Nanobody designs against a putative quinol monooxygenase from Ensifer

Target sequence: MSKTFYQVIAYYHSKPGCGDAVEARLHELAMASRAESGNIAYAFYRSPENTDHFAILEEYVDEAAFGAHRCSAHFQTIALEKIVPMLETRNVKGFVCSR

Starting nanobody, numbered sequentially along the chain: QVQLVESGGGLVQAGGSLRLSCAASGITISDYYMAWYRQDPGKQRALVARIAFNGSTIYDDSVKGRFTISRDNAKNTVHLQMNSLKPEDTAVYYCNALNDENLRDYWGQGTQVTVSS

Predicted complex (target, then binder):
């Protein structure tokens, strides 16, 4: 059996003019997320073609570890309370991958 | 149609207790973050307490140790037990359900809590 991990790709489209504020909060969220025992990787990228658009690439040991991320205090306080109000849309995809 | 219906508000003397309830219909709350927010006149709604699907909770610092949020997925309800109430707890309290993956959320109409000194 191949060793597996859980890949998450999230797309954030901020409200017009909120890109800089979203980026600042994403730095905080990334640092806290990398400290989770089930997180393998957390990186985000801001689009040069539209500076209100972001992609977030996350890897977790399994889907349950991503569930723990969503329930964490830092996800609730940073993502839900601070970032989400600045977003027009958010789309999250998750899937099991092999290495 | 999704509805969140709050109940249990009212007038209470300082030091007293109230239990707010939120009954959900049109959604199954097990997939949602459930929360209580408060709104003071002229201000945006502020988070009081939230409970995640695994039961993890967060609280505003001003209510820690006095308020307890709980969920009953089988009855599709969420509650806020408010103990040791203070006049500064006076506000309209709103139930909120949020699906974080698509930003879909729902709000109740609010219930007034008034704490007299």
């Amino acid at each position: 059996m191949s060793k597996t991990f859980y890949q998450v790709i999230a797309y954030y489209h901020s409200k017009p003019g909120c890109g800089d504020a979203v980026e600042a909060r994403l730095h905080e969220l990334a640092m806290a997320s990398r400290a989770e025992s089930g997180n393998i990787a957390y990186a985000f990228y801001r689009s040069p073609e539209n500076t209100d658009h972001f992609a977030i690439l996350e890897e977790y040991v399994d889907e349950a570890a991503f569930g723990a991320h969503r329930c964490s205090a830092h996800f609730q306080t940073i993502a839900l309370e601070k970032i989400v109000p600045m977003l027009e849309t958010r789309n999250v995809k998750g899937f099991v991958c092999s290495r | 149609q999704v509805q969140l219906v709050e109940s249990g508000g009212g007038l209470v003397q300082a030091g007293g207790s109230l239990r707010l309830s939120c009954a959900a219909s049109g959604i199954t709350i097990s997939d949602y973050y459930m929360a209580w927010y408060r709104q003071d006149p002229g201000k945006q709604r502020a988070l009081v307490a939230r409970i995640a699907f695994n039961g993890s909770t967060i609280y505003d610092d001003s209510v820690k140790g006095r308020f307890t949020i709980s969920r009953d997925n089988a009855k599709n309800t969420v509650h806020l037990q408010m103990n040791s109430l203070k006049p500064e707890d006076t506000a309209v309290y709103y139930c909120n359900a949020l699906n974080d993956e698509n930003l879909r959320d729902y709000w109740g109409q609010g219930t007034q809590v008034t704490v007299s000194s």

All structures and outcomes described here were computed by a prediction model, and real binding may differ.

The first candidate made two replacements in the nanobody, A to L at position 52 in CDR2 and D to W at position 100 in CDR3. A52 had rested against target C71, while D100 had formed salt bridges with target R70 and R90, touched F75 and hydrogen-bonded to R90 through its backbone. Predicted binding was greatly reduced, and the model could not place the nanobody reliably. Tryptophan cannot pair with arginine as aspartate does, and leucine may have crowded C71, but their effects could not be separated.

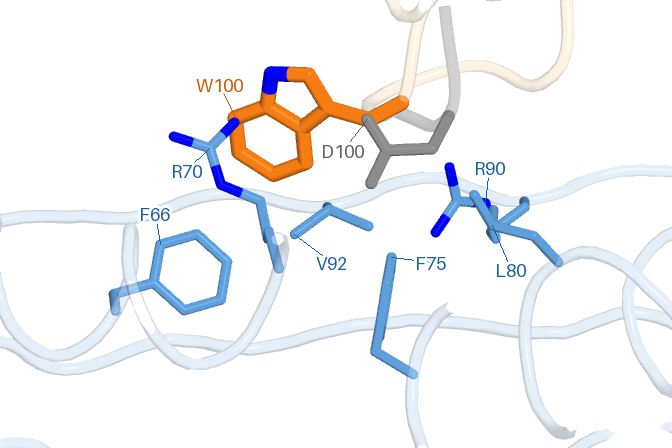
D to W at position 100 near target R70, F75 and R90, with the old side chain gray, the new one orange and target residues blue. These views use one predicted model apiece and draw its polar contacts as dashes; some don't hold up in repeat predictions, and the text doesn't count them.

Again from the starting design, a candidate combined R to I at position 50 in CDR2 with L to I at position 103 in CDR3. R50 had touched target Q76 and formed a salt bridge with E81, and L103 had lain against target V84, T89 and R90. It ranked far worse, with no dependable binding geometry. Losing the charge opposite E81 seemed the likelier cause, although neither replacement was tried alone.

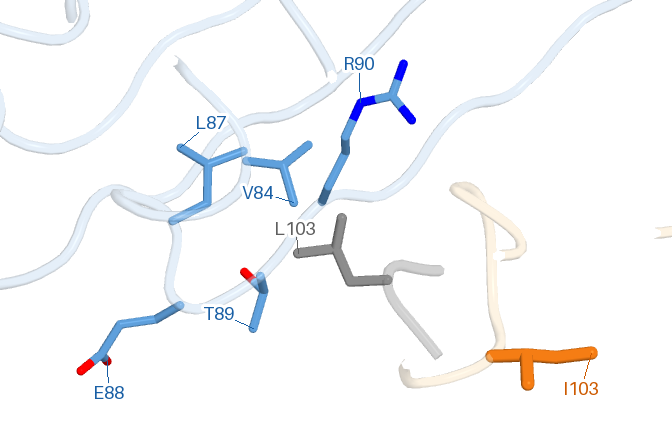
L to I at position 103, overlaid on the earlier design's pose, near target V84, T89 and R90.

L to D at position 103 was then tried by itself, replacing the leucine that met target V84, T89 and R90. Predicted affinity was higher, and this became the best design so far. D103 stayed against T89 and hydrogen-bonded to the backbone of R90. Nanobody N99 gained a backbone hydrogen bond to R90 and S56 bonded to target Q76, while Y33 traded target Q76 for F75 and D100 lost its salt bridge with R90. A short polar side chain probably helped CDR3 settle along the target strand that carries R90.

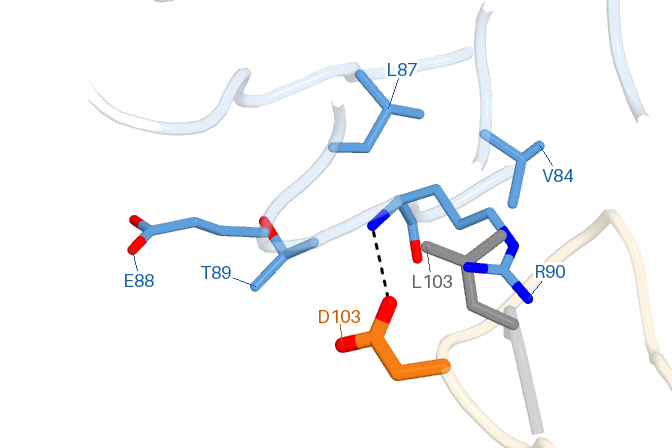
L to D at position 103, beside target V84, T89 and R90.

With D103 retained, the next replacement was S to I at position 56 in CDR2. The serine had hydrogen-bonded to target Q76 and to the backbone of C71. Predicted binding was weaker. I56 touched C71 and bonded to Q76 through its own backbone, but nonpolar contact apparently did not make up for the lost hydroxyl.

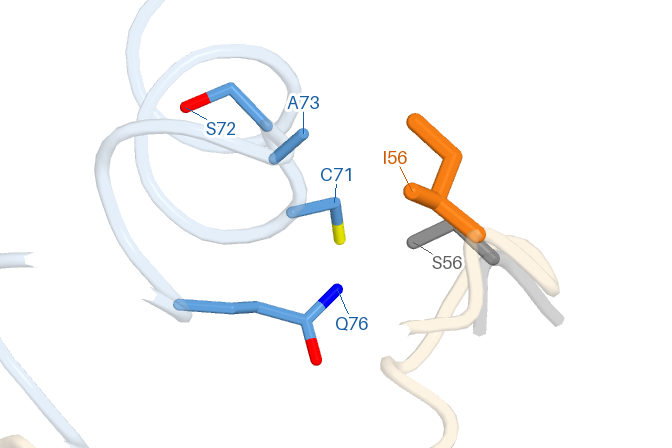
S to I at position 56, near target C71 and Q76.

Another candidate paired Y to H at position 33 in CDR1 with E to L at position 101 in CDR3. Y33 had hydrogen-bonded to the backbone of target R70 and touched R70, F75 and L80. E101 had contacted target R70 and V92, with a salt bridge to the former and a hydrogen bond between backbones to the latter. The pair was predicted to bind better, and both were carried forward. H33 kept only the L80 contact. L101 gave up the salt bridge, retained the other contacts and reached target F66. Covering that nonpolar patch may have helped, though this comparison could not divide the credit.

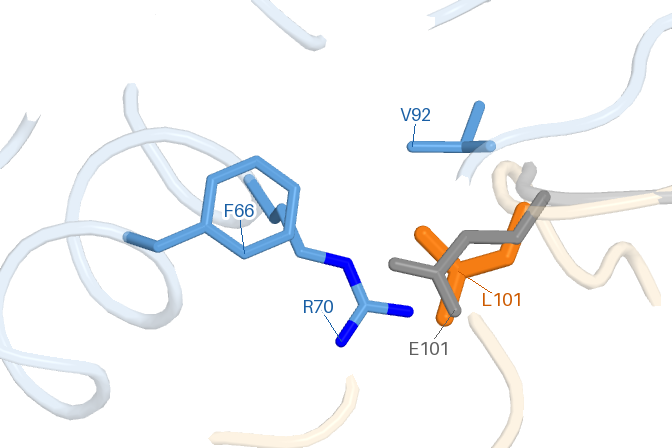
E to L at position 101, among target F66, R70 and V92.

D to Y at position 103 replaced the aspartate that touched target T89 and bonded to the R90 backbone. This candidate ranked worse than the best design so far. Y103 leaned on R90 and nanobody F53 reached target G67, but the backbone hydrogen bonds from nanobody N99 and N102 to R90, and from L101 to target V92, disappeared. The large ring probably pushed CDR3 out of alignment with the strand.

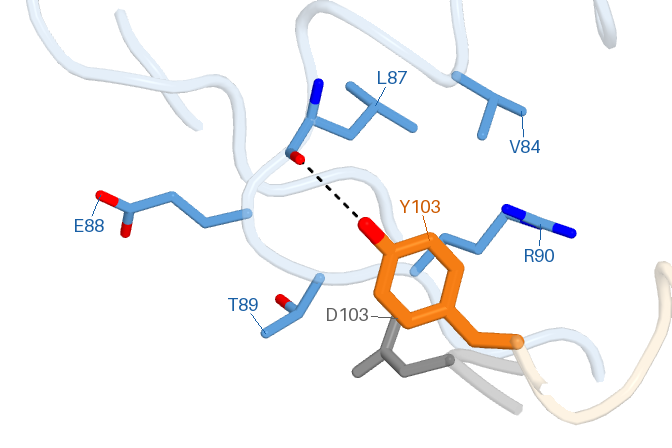
D to Y at position 103, beside target T89 and R90.

L to E at position 101 restored the original residue while keeping H33. The leucine had been in contact with target F66, R70 and V92. Predicted affinity was lower. Glutamate recovered the R70 salt bridge and kept the backbone bond to V92, but lost F66. This isolated a benefit of leucine and suggested that nonpolar coverage was worth more here than a charge pair.

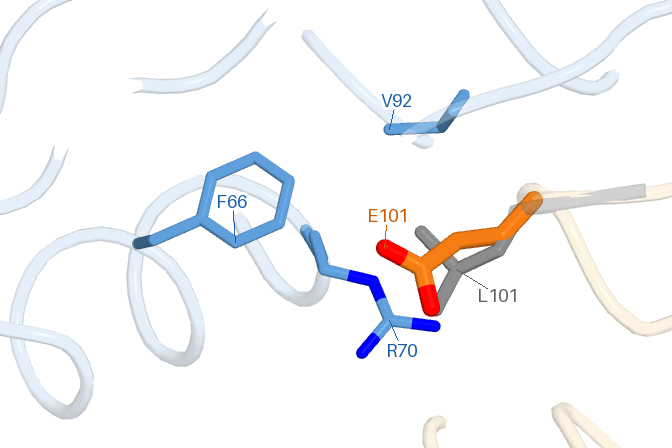
L to E at position 101, among target F66, R70 and V92.

The next candidate carried L to P at position 98 in CDR3, where the leucine had rested on target L80. It was predicted to bind far worse, and its placement on the target was uncertain. Proline restricts the backbone and lacks an amide hydrogen, so it may have distorted the loop as well as removing a hydrophobic contact.

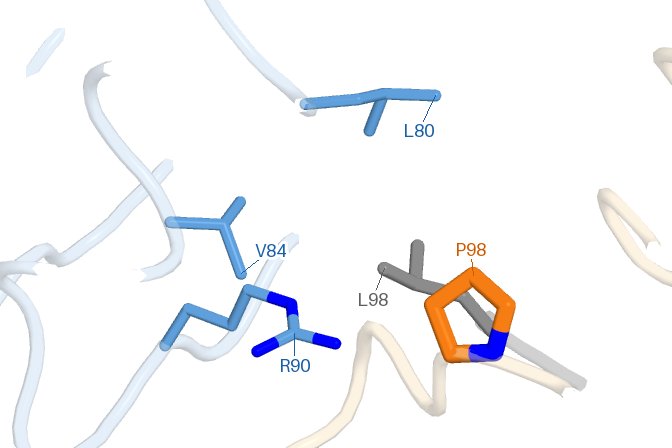
L to P at position 98, overlaid on the earlier design's pose, near target L80, V84 and R90.

R to F at position 50 exchanged an arginine that lay against target Q76 and L80 and formed a salt bridge with E81. Predicted binding was much weaker, with no trustworthy arrangement of the complex. Like the earlier isoleucine, phenylalanine offered E81 no charged partner, which pointed to a need for positive charge here.

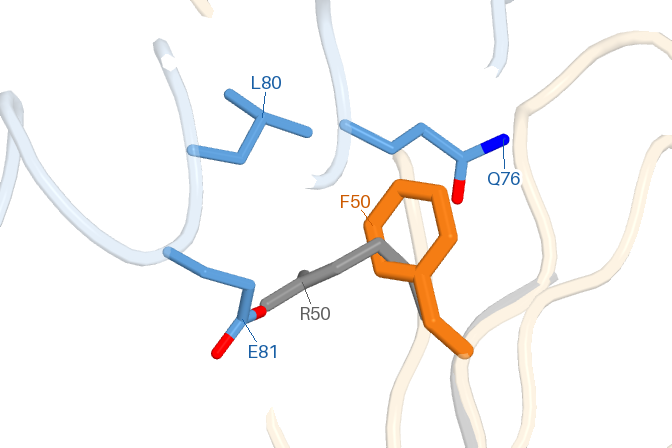
R to F at position 50, overlaid on the earlier design's pose, near target Q76, L80 and E81.

A to Y at position 52 came together with L to G at position 101. A52 had touched target C71, and L101 had covered target F66, R70 and V92. The candidate ranked far worse, and the model did not settle on a binding mode. Tyrosine may have been too large for the space beside C71, while glycine removed the nonpolar side chain and could have loosened CDR3. Either might have been responsible.

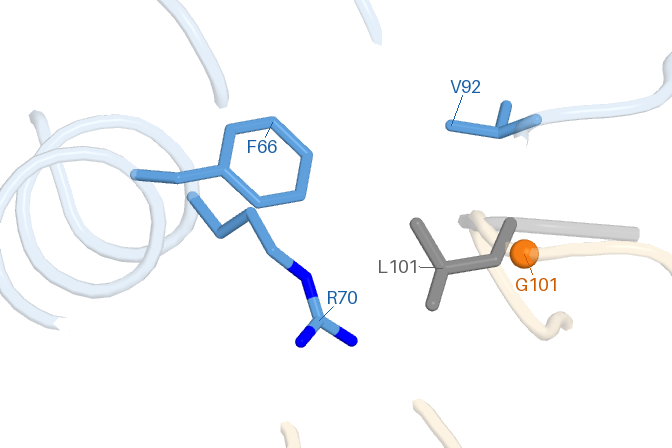
L to G at position 101, near target F66, R70 and V92.

Two CDR2 replacements followed, F to W at position 53 and I to T at position 58. F53 had sat against target R70 and C71, and I58 against target Q76. Predicted affinity was much lower. Yet W53 kept both contacts and added target G67, and T58 hydrogen-bonded to Q76. The contacts did not explain the drop or show which replacement caused it.

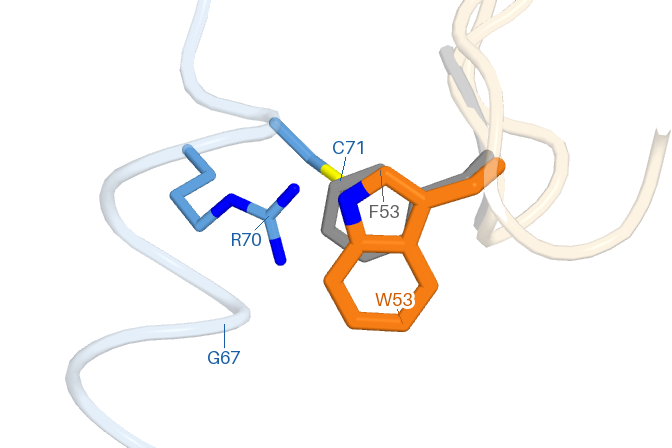
F to W at position 53, beside target G67, R70 and C71.

N to Y at position 54 changed a CDR2 residue whose contact had been with target C71. Predicted binding was reduced. Y54 touched target G67 and C71 and hydrogen-bonded to the backbones of G67 and A68. The added contacts did not account for the result, though fitting a large ring against this helix may have carried a cost.

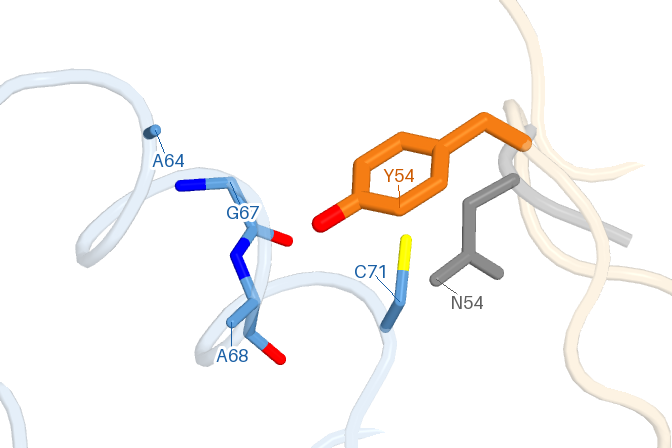
N to Y at position 54, near target G67, A68 and C71.

L to S at position 101 put a small polar residue in place of the leucine spanning target F66, R70 and V92. This was predicted to bind far worse. S101 still touched V92 and kept the backbone bond to it, but reached neither F66 nor R70. Glutamate, which still reached R70, had cost less, so side-chain reach probably mattered along with nonpolar character.

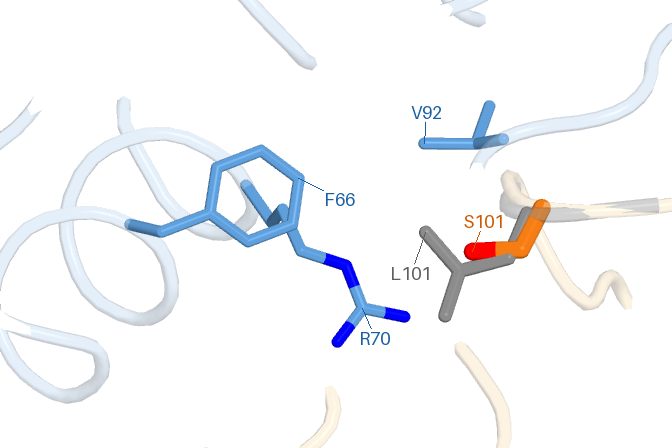
L to S at position 101, near target F66, R70 and V92.

A further candidate joined N to G at position 54 with R to Q at position 104 in CDR3. N54 had touched target C71, whereas R104 had no persistent contact with the target. Predicted binding was improved, making this the best design so far. G54 only grazed C71, Q104 only brushed target R90, and nanobody F53 gained contact with target G67. Glycine may have eased the CDR2 turn, and glutamine may have lessened repulsion near R90, but neither was tested alone.

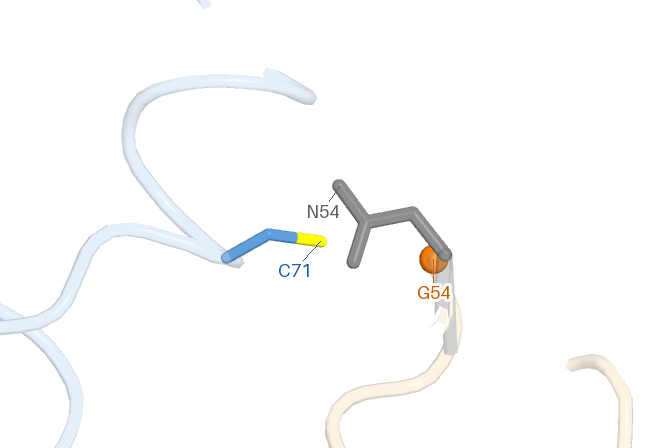
N to G at position 54, beside target C71.

On that background, D to Y at position 100 was combined with D to A at position 105, both in CDR3. D100 had formed a salt bridge with target R70, touched F75 and bonded to R90 through its backbone, while D105 had made only marginal contact with R90. Predicted binding was greatly reduced, and no reliable complex emerged. As with the earlier tryptophan, replacing D100 with an aromatic residue was the likelier cause, though both candidates carried a second change.

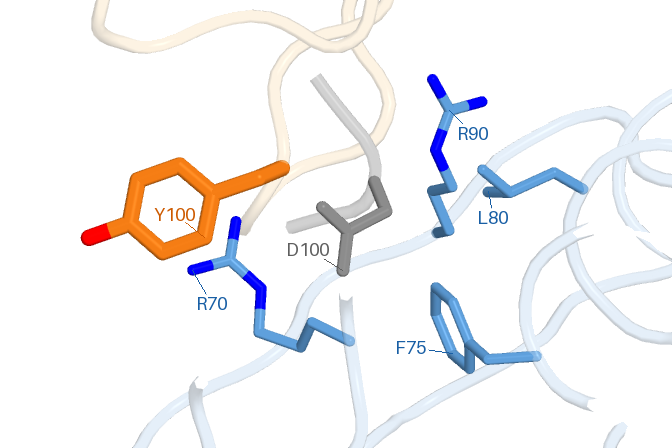
D to Y at position 100, overlaid on the earlier design's pose, near target R70, F75 and R90.

L to N at position 98 was tried with L to Y at position 101. These leucines had contacted target L80 and the target's F66, R70 and V92 patch, respectively. The candidate ranked far worse and could not be positioned with confidence. Asparagine is a poor partner for L80, and tyrosine may have been too bulky for the patch, but their shares of the loss were unknown.

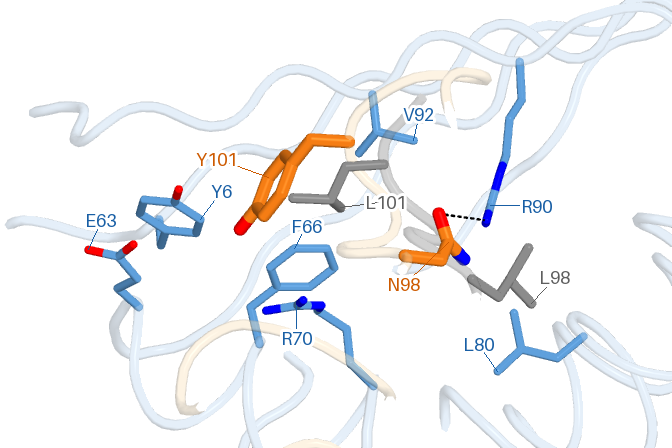
L to Y at position 101 and L to N at position 98, near target F66, R70, L80 and V92.

R to K at position 50 was paired with N to V at position 102 in CDR3. R50 had touched target Q76 and L80 and paired with E81, and the N102 backbone had hydrogen-bonded to target R90. Predicted affinity was lower. K50 and V102 preserved those interactions, and nanobody D103 gained a salt bridge with R90, so the contacts left the decline unexplained. It was milder than with uncharged residues at position 50, consistent with lysine partly standing in for arginine.

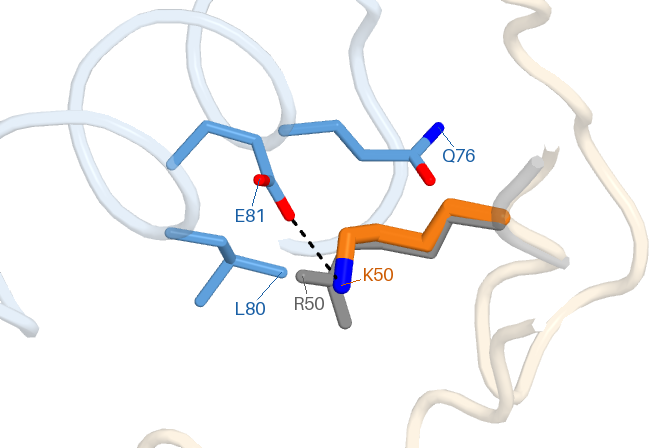
R to K at position 50, near target Q76, L80 and E81.

The best design overall carried Y to H at position 33, N to G at position 54, E to L at position 101, L to D at position 103 and R to Q at position 104. It was predicted to bind far better than the starting nanobody, with a confidently modelled interface.

Final sequence: QVQLVESGGGLVQAGGSLRLSCAASGITISDYHMAWYRQDPGKQRALVARIAFGGSTIYDDSVKGRFTISRDNAKNTVHLQMNSLKPEDTAVYYCNALNDLNDQDYWGQGTQVTVSS

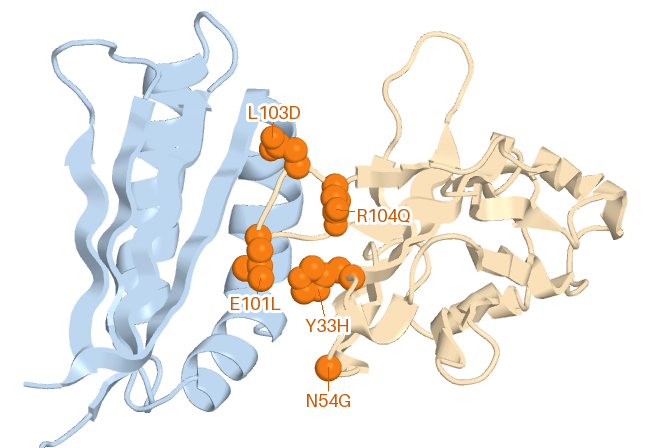
The final complex, with the target pale blue, the nanobody pale orange and side chains that differ from the start as orange spheres.

Against this target, the predictions favored a CDR3 lying along the strand from T89 to V92, held by backbone hydrogen bonds from nanobody positions 99, 101 and 102. The preferred side chains were a short acidic one at 103 beside target T89 and R90, leucine at 101 over F66, R70 and V92, and leucine at 98 against L80. Aspartate at 100, paired with target R70, also appeared worth keeping.

On the target's helices, the predictions favored arginine at nanobody position 50 opposite E81, which framework Y37 and L47 also contacted, and a small hydroxyl side chain at 56 for C71 and Q76. The best design had H33 against target L80 and I58 against Q76, with F53 flanked by the small A52 and G54 near C71.

The replacements to avoid, on these predictions, were an uncharged residue at 50, isoleucine at 56, proline at 98, a small or acidic residue at 101, and tyrosine at 54 or 103. Bulky residues at 52 and 100 were also suspect, though seen only in combinations. Extra contacts alone were a poor guide to predicted binding.